A tryptophan side chain, the largest a protein can offer, lies on a helical face of a bacterial HEPN domain-containing protein, among smaller nonpolar groups and several acidic ones. This face is the target of a 63-residue minibinder that meets it with two helices. Every structure and outcome described here is computed, and none is measured in an assay.

The target sequence is: MADLEQARSMLRMAYKDFNALIGMQENSLFADEIFGLHVQQAVEKALKAWLCVNEDIYPLTHELARLLVLLENHGADVEKFWPLVQFTMFAVQARYEEGISDLDEPINRAIEIENVRELLTHVEQRIAA

The binder starts as: SKEEELRDIQARKLRAVRQVHLTIKAIDASDGRDRARYERRLAALKQEYRDLFELDDAVRARQ

Predicted starting complex, target first:
Amino acid sequence: MADLEQARSMLRMAYKDFNALIGMQENSLFADEIFGLHVQQAVEKALKAWLCVNEDIYPLTHELARLLVLLENHGADVEKFWPLVQFTMFAVQARYEEGISDLDEPINRAIEIENVRELLTHVEQRIAA
Amino acid sequence: SKEEELRDIQARKLRAVRQVHLTIKAIDASDGRDRARYERRLAALKQEYRDLFELDDAVRARQ
């Protein structure tokens, strides 16, 4: 059973993290690890909002791949959002100080902001449908 | 122990996610036959992750 009000609430929270990304885009005082954490948070909330539209109780997880797999199991087309799974590692900060956050390349903040915007817009469209 | 199994499963999941990331980059940089090979690799990695999250659930449910 879809819970559109919960989906809208989660999406509003995801936009708060997204707005933080916008604020950090051109400001090198914010470490990439902090930027990456907010990417992870925005994506997690957006995917959970999408699960609410698809009738699911979203799991208590920070693992973005698990949320994507659940969406795929219900027929959602999430292929273009799979690159965002790389940000799961930033959420381990709550469990480990040293987390595995070492990316092969520096984060391109403009690219990732656009990737997150695309996901948020997609979820908005799913809620409105 | 259950805790050791779950820690091992978590490490395997993180490695698979890293490999997903690298494989997607290879897809973006490739064409033709190489792209198809990487796409098959990506599908296999996604299946590996599915198997790992099912294993995690099974271990957690074990008495």

On the binder's first helix, Val17 rests against target Val85, Ile24 against target Trp82 and Pro83, and His21 forms a hydrogen bond with target Gln86. Binder Lys13, Arg18 and Lys25 pair with the target's Glu63, Asp104 and Glu105. On the second helix, Lys46, Tyr49, Arg50 and Phe53 cover the target surface from Trp82 to Ala65, Arg66 and Val69, while Asp57 pairs with target Arg66. Each step makes substitutions in the best binder so far, the incumbent, and is judged against it.

The first step changes valine 20 to glutamine, leucine 22 to phenylalanine and lysine 46 to glutamine. Val20 and Leu22 only graze the target, whereas Lys46 lies against target Trp82 and forms salt bridges with Glu72 and Glu79. The variant is predicted to perform worse than the incumbent and is discarded. No reliable bound arrangement emerges for it. Losing the lysine's charge is a plausible cause, although the three substitutions cannot be separated.

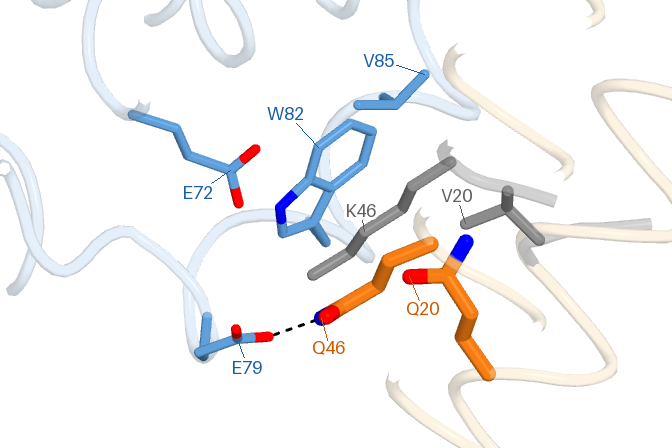
Lysine 46 to glutamine and valine 20 to glutamine, with old side chains in gray, new ones in orange, and target Glu72, Glu79, Trp82 and Val85 in blue. Throughout, dashed lines are the polar contacts of just the one model drawn; the description keeps to bonds found in a majority of the models.

The second step changes tyrosine 49 to phenylalanine, at a position that touches target Ala65 and forms a hydrogen bond with Glu63. The substitution is predicted to enhance affinity greatly, and the variant becomes the incumbent. The ring now contacts both Ala65 and Trp82 of the target. On the other helix, binder Val17 gains contact with target Thr88 and Met89, and Val20 with target Val85. A partly buried hydroxyl must give up its water, a cost that a hydrogen bond does not always repay, so its removal probably lets the ring and both helices settle better.

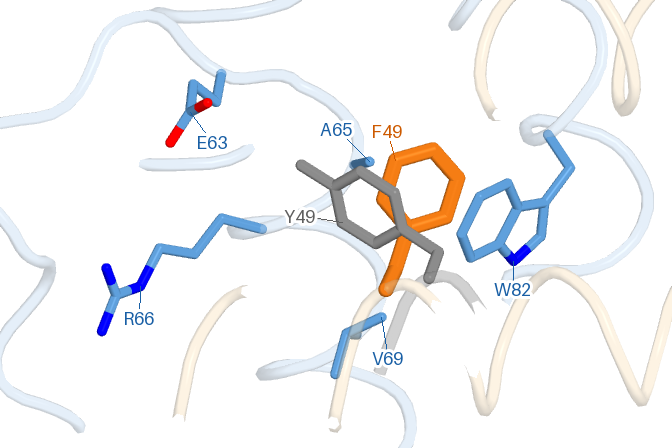
Tyrosine 49 to phenylalanine, with target Glu63, Ala65, Arg66, Val69 and Trp82.

The third step changes histidine 21 to lysine, alanine 43 to glutamate and leucine 45 to isoleucine. Of the old residues, only His21 has a steady partner, target Gln86. The variant is expected to bind about as well as the incumbent, which stays. Lys21 touches Gln86 without the hydrogen bond, Glu43 sits near the like charge of target Glu79, and binder Lys46 loses its bridge to target Glu72. New packing by binder Val17 and Phe49 may offset these costs.

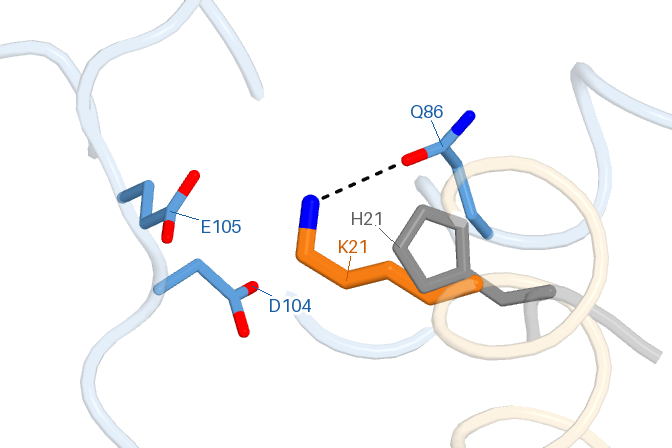
Histidine 21 to lysine, with target Gln86, Asp104 and Glu105.

The fourth step changes lysine 13 to arginine, lysine 25 to glutamate and phenylalanine 53 to histidine. The lysines pair with target Glu63 and Glu105, respectively, and Phe53 lies against target Ala65 and Arg66. The binder's modelled hold is essentially unchanged, and the variant is not kept. In a shifted pose, Arg13 retains the Glu63 bridge, Glu25 trades its bridge for a place near acidic target Asp104, and His53 touches target Val69 and Leu70 while hydrogen-bonding to Asn73. Gains and losses appear to cancel.

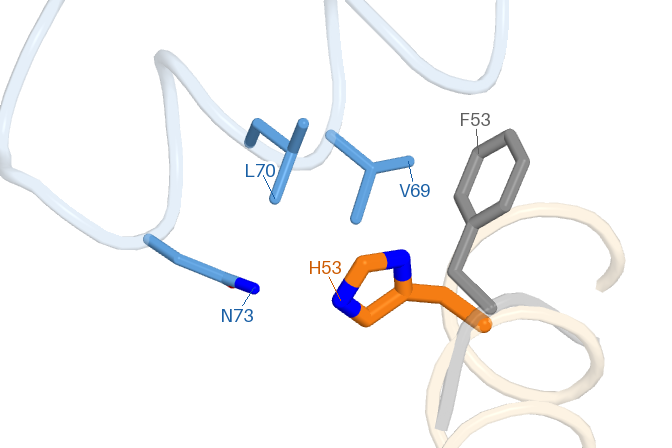
Phenylalanine 53 to histidine, with the old binder laid onto the new pose beside target Val69, Leu70 and Asn73.

The fifth step changes leucine 14 to arginine, valine 20 to isoleucine and arginine 50 to histidine. Leu14 touches target Val92, Val20 touches target Val85, and Arg50 lies across target Val69 while bonding to Glu72 and Asn73. Modelling suggests that the binder loses much of its affinity, so the incumbent stands. The variant cannot be placed with confidence. Histidine, being shorter and mostly neutral, is unlikely to replace the arginine's salt bridge, but a new charge at 14 or added bulk at 20 could also be responsible.

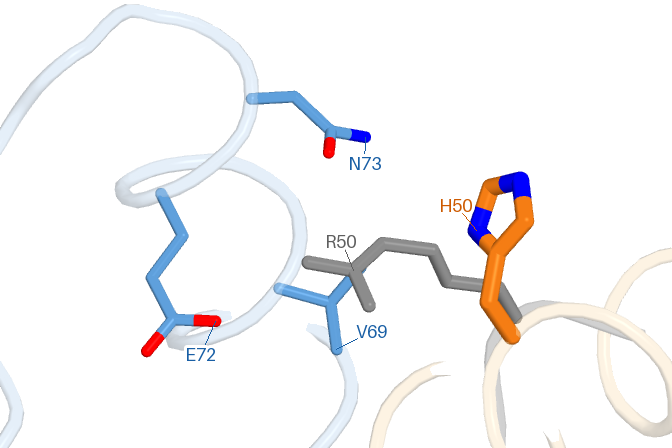
Arginine 50 to histidine, with target Val69, Glu72 and Asn73.

The sixth step changes lysine 25 to arginine, replacing the partner of target Glu105. The variant is predicted to perform on par with the incumbent and is not adopted. Arg25 makes only glancing contact with Glu105. Taken with the charge reversal in the fourth step, this suggests that the bridge contributes little, as is common for ion pairs exposed to water.

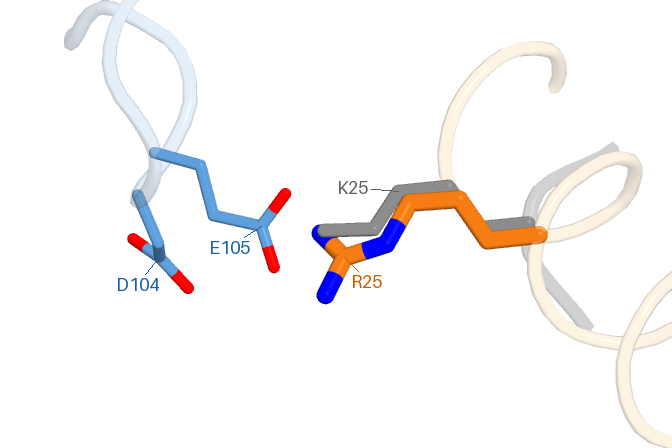
Lysine 25 to arginine, with target Asp104 and Glu105.

The seventh step changes histidine 21 to lysine alone, where the histidine leans on target Gln86 and forms a hydrogen bond with it. The substitution is predicted to reduce affinity, and the incumbent remains. Lys21 still touches Gln86 and adds a salt bridge to target Glu105, while binder Leu14 reaches target Met89. In this setting, the new contacts apparently fail to make up for the ring and its hydrogen bond.

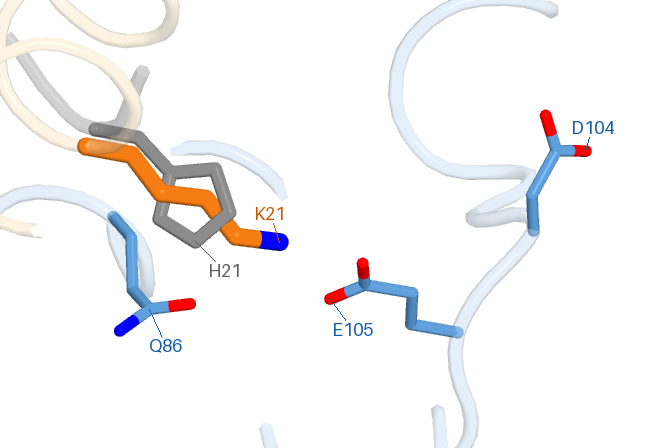
Histidine 21 to lysine, beside target Gln86, Asp104 and Glu105.

The eighth step changes histidine 21 to lysine, leucine 42 to phenylalanine and alanine 43 to glutamate. His21 bonds to target Gln86, Leu42 just brushes target Glu79, and Ala43 has no steady partner. The variant is expected to bind better, and all three substitutions pass into the new incumbent. The pose shifts, with Phe42 resting on target Trp82 and Pro83. Lys21 largely withdraws from Gln86, which binder Val20 and Ile24 now contact, and Glu43 lies near Glu79. The added ring is the likeliest source of the gain, since the other two substitutions bring no benefit in the third step, but that comparison does not isolate it.

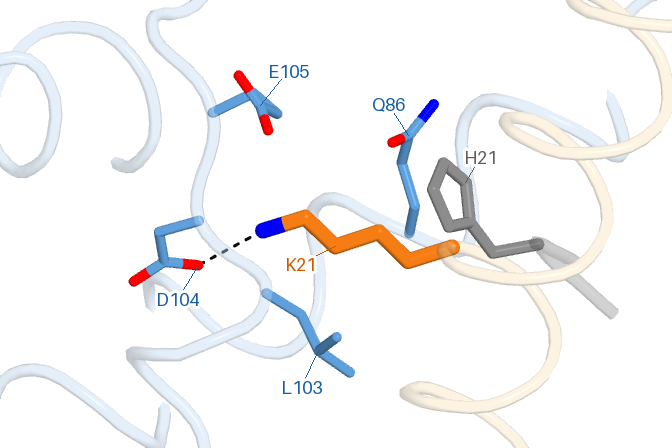
Histidine 21 to lysine, with target Gln86, Leu103, Asp104 and Glu105.

The ninth step changes aspartate 28 to asparagine, at a first-helix position with no lasting target contact. The computed hold on the target is about the same, and Asp28 stays. The asparagine finds no partner either, so the charge here seems to matter little.

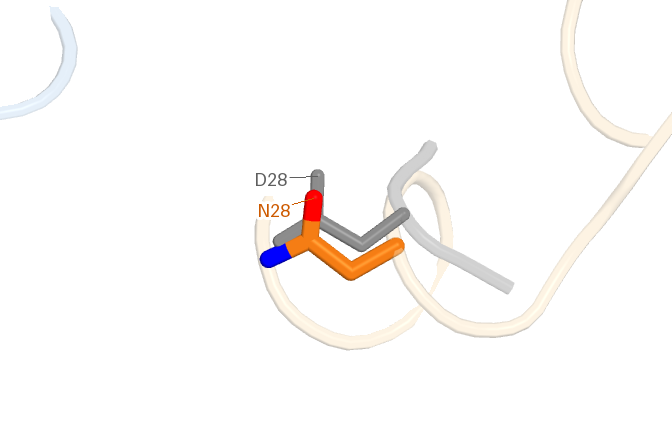
Aspartate 28 to asparagine, with no target residue near enough to be drawn.

The tenth step changes lysine 46 to methionine. In the incumbent, this lysine lies along target Trp82 and pairs with Glu79. Modelling suggests that the binder loses affinity, and the substitution is dropped. The binder adopts a different pose, with Met46 against target Val85 and Thr88. Methionine offers a similarly long chain without the charge, so the salt bridge probably helps to fix the helix in register.

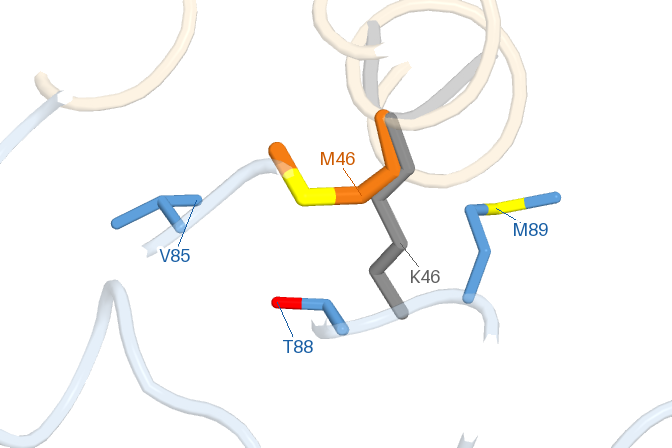
Lysine 46 to methionine, with the old binder laid onto the new pose beside target Val85, Thr88 and Met89.

The eleventh step changes lysine 21 to leucine, leucine 22 to proline and phenylalanine 49 to tyrosine. Lys21 skims target Gln86 and Leu103, Leu22 has no steady contact, and Phe49 sits against target Ala65, Trp82 and Val85. The variant is predicted to perform far worse than the incumbent and is set aside. Tyr49 no longer reaches Val85, and the binder's first helix loses packing against target Gln86 and Thr88. The restored hydroxyl is suspect in light of the second step, but proline, which breaks a helix's backbone hydrogen bonding, could be just as costly.

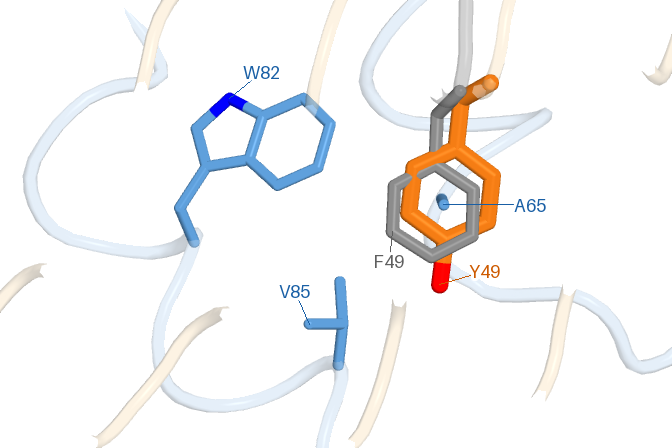
Phenylalanine 49 to tyrosine, with target Ala65, Trp82 and Val85.

The twelfth step changes lysine 13 to methionine, lysine 21 to leucine and leucine 22 to methionine. Lys13 pairs with target Glu63, while the other two make little or no contact. The combination is predicted to reduce affinity sharply and is not kept. Met13 touches Glu63 without a salt bridge, Leu21 settles on target Pro83 and Gln86, and in the shifted pose binder Val17 moves from target Thr88 and Met89 to Val85. Either the lost charge or Leu21, which is shared with the preceding variant, may unseat the first helix.

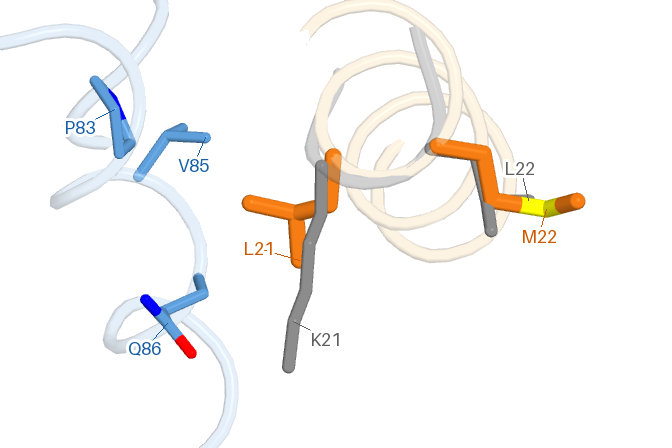
Lysine 21 to leucine and leucine 22 to methionine, with the old binder laid onto the new pose beside target Pro83, Val85 and Gln86.

The thirteenth step changes arginine 18 to tryptophan, replacing a residue that now pairs with target Asp102. The variant is expected to bind about equally well, and Arg18 is retained. The tryptophan makes no stable contact with the target. This peripheral salt bridge therefore looks dispensable, and a large ring seems to add nothing without a surface to rest on.

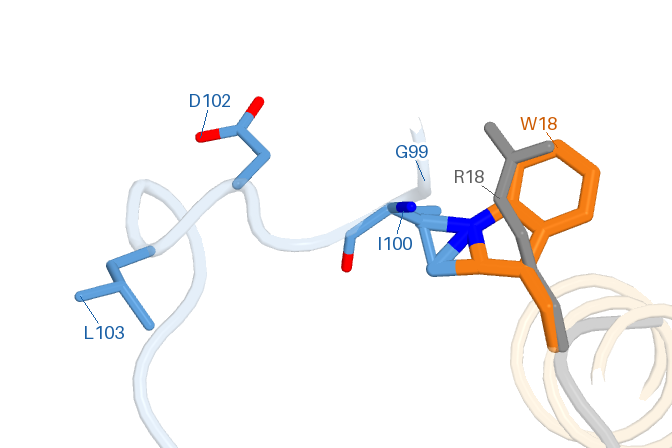
Arginine 18 to tryptophan, with target Gly99, Ile100, Asp102 and Leu103.

The fourteenth step changes phenylalanine 42 to leucine, where the ring covers target Trp82 and Pro83. The binder's predicted hold loosens, so the incumbent stands. Leu42 has no steady target contact, and binder Val20 and Ile24 part from target Gln86, although Lys21 gains a hydrogen bond to the backbone of target Asp102. This reversal isolates a contribution from Phe42, whose ring probably spans a gap that leucine cannot.

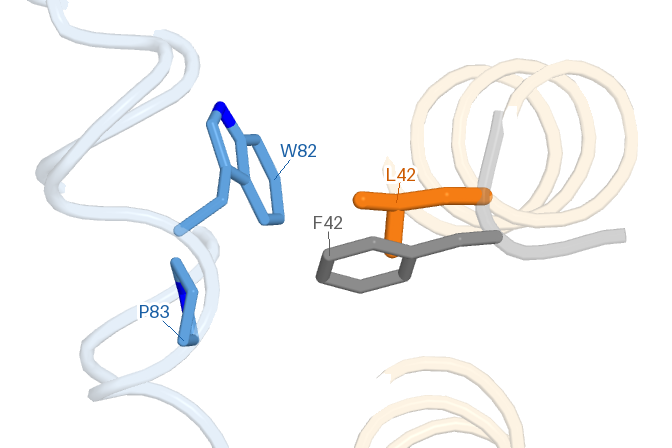
Phenylalanine 42 to leucine, with target Trp82 and Pro83.

The fifteenth step changes leucine 22 to lysine, lysine 46 to isoleucine and phenylalanine 53 to aspartate. Leu22 has no steady partner, Lys46 engages target Glu79 and Trp82, and Phe53 covers target Ala65, Arg66 and Val69. Modelling suggests a large loss of affinity, and the variant is discarded. Lys22 stays free, and Ile46 keeps Trp82 but cannot pair with Glu79. Asp53 forms a salt bridge with Arg66 yet leaves Ala65, and binder Arg50 slips off Val69. The new ion pair seems poor compensation for the combined loss of a ring and the lysine's charge.

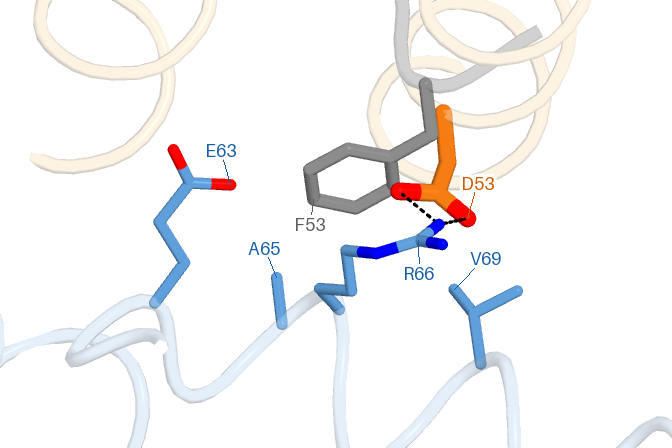
Phenylalanine 53 to aspartate, with target Glu63, Ala65, Arg66 and Val69.

The sixteenth step changes lysine 46 to asparagine, phenylalanine 49 to valine and arginine 50 to asparagine. Between them, the old residues cover target Ala65, Val69, Trp82 and Val85 and pair with Glu72 and Glu79. The variant is predicted to perform far worse than the incumbent, which stays. There is no dependable pose from which to read contacts. All three side chains are shorter and two lose their charge, which presumably strips the centre of the interface of both packing and salt bridges.

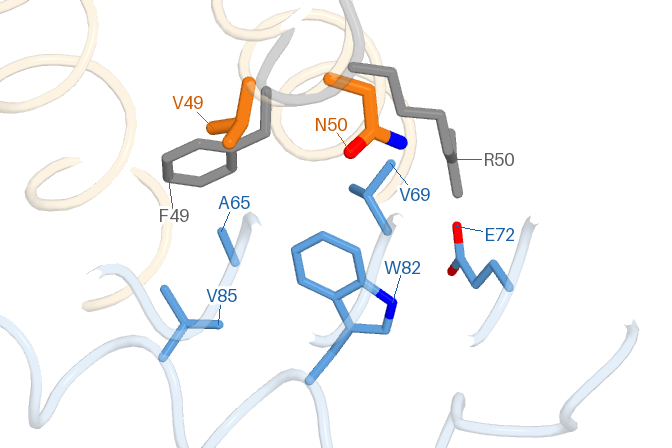
Arginine 50 to asparagine and phenylalanine 49 to valine, with the variant laid onto the earlier pose beside target Ala65, Val69, Glu72, Trp82 and Val85.

The seventeenth step changes leucine 14 to methionine, at a position touching target Met89. The substitution is predicted to preserve affinity and is not carried forward. Met14 makes no persistent contact, binder Arg18 loses its bridge to target Asp102, and binder Ile24 leaves target Gln86. The contacts do not explain why these losses go unpenalized, unless each is minor.

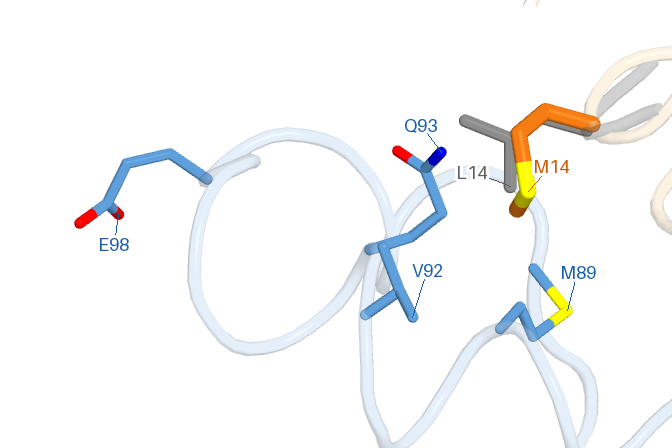
Leucine 14 to methionine, with target Met89, Val92, Gln93 and Glu98.

The eighteenth step changes glutamate 43 to aspartate, shortening a side chain that lies near the like charge of target Glu79. The variant is expected to bind about as well as the incumbent, and Glu43 remains. Asp43 is also close to Glu79, so any repulsion probably persists.

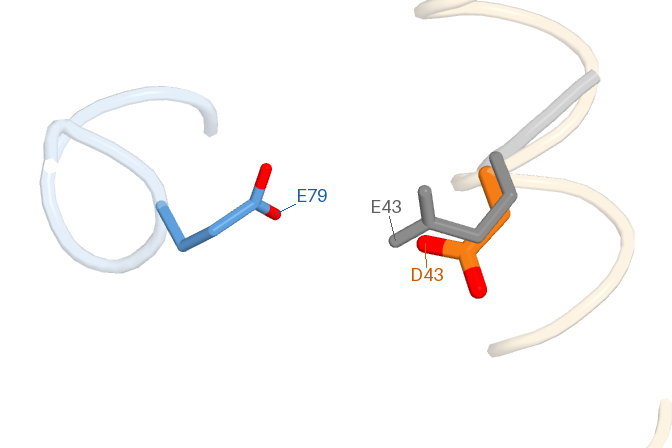
Glutamate 43 to aspartate, with target Glu79.

The best design overall is the incumbent established in the eighth step: SKEEELRDIQARKLRAVRQVKLTIKAIDASDGRDRARYERRFEALKQEFRDLFELDDAVRARQ

It carries histidine 21 to lysine, leucine 42 to phenylalanine, alanine 43 to glutamate and tyrosine 49 to phenylalanine. Its interface is modelled with confidence, and it is predicted to bind far better than the starting design. Only the two phenylalanines have benefits supported by single substitutions.

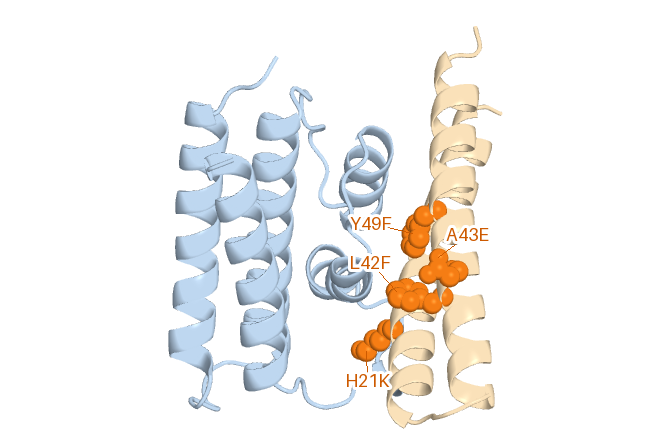
The final complex, with the target in pale blue, the binder in pale orange and the side chains that differ from the start as orange spheres.

The predictions favor a binder that flanks target Trp82 with nonpolar rings: phenylalanine rather than tyrosine at 49, also reaching target Ala65 and Val85, and phenylalanine rather than leucine at 42, also reaching target Pro83. Between them they favor lysine at 46, whose chain lies along Trp82 while its charge meets target Glu79. Binder Lys13 and Arg50, facing target Glu63 and Glu72, appear worth keeping, though that evidence comes from combined substitutions. The same caution applies to a ring at 53, where histidine is tolerated. On the first helix, the favored pose sets the aliphatic Val17, Val20 and Ile24 against the target stretch from Pro83 to Met89.

Binder positions 14, 18, 25, 28 and 43 each accept the single substitution tried with little predicted effect. The predictions disfavor removing the charge at 46, adding a hydroxyl at 49 or giving up the ring at 42. With less certainty, they also disfavor leucine at 21, aspartate at 53 and a proline within the first helix.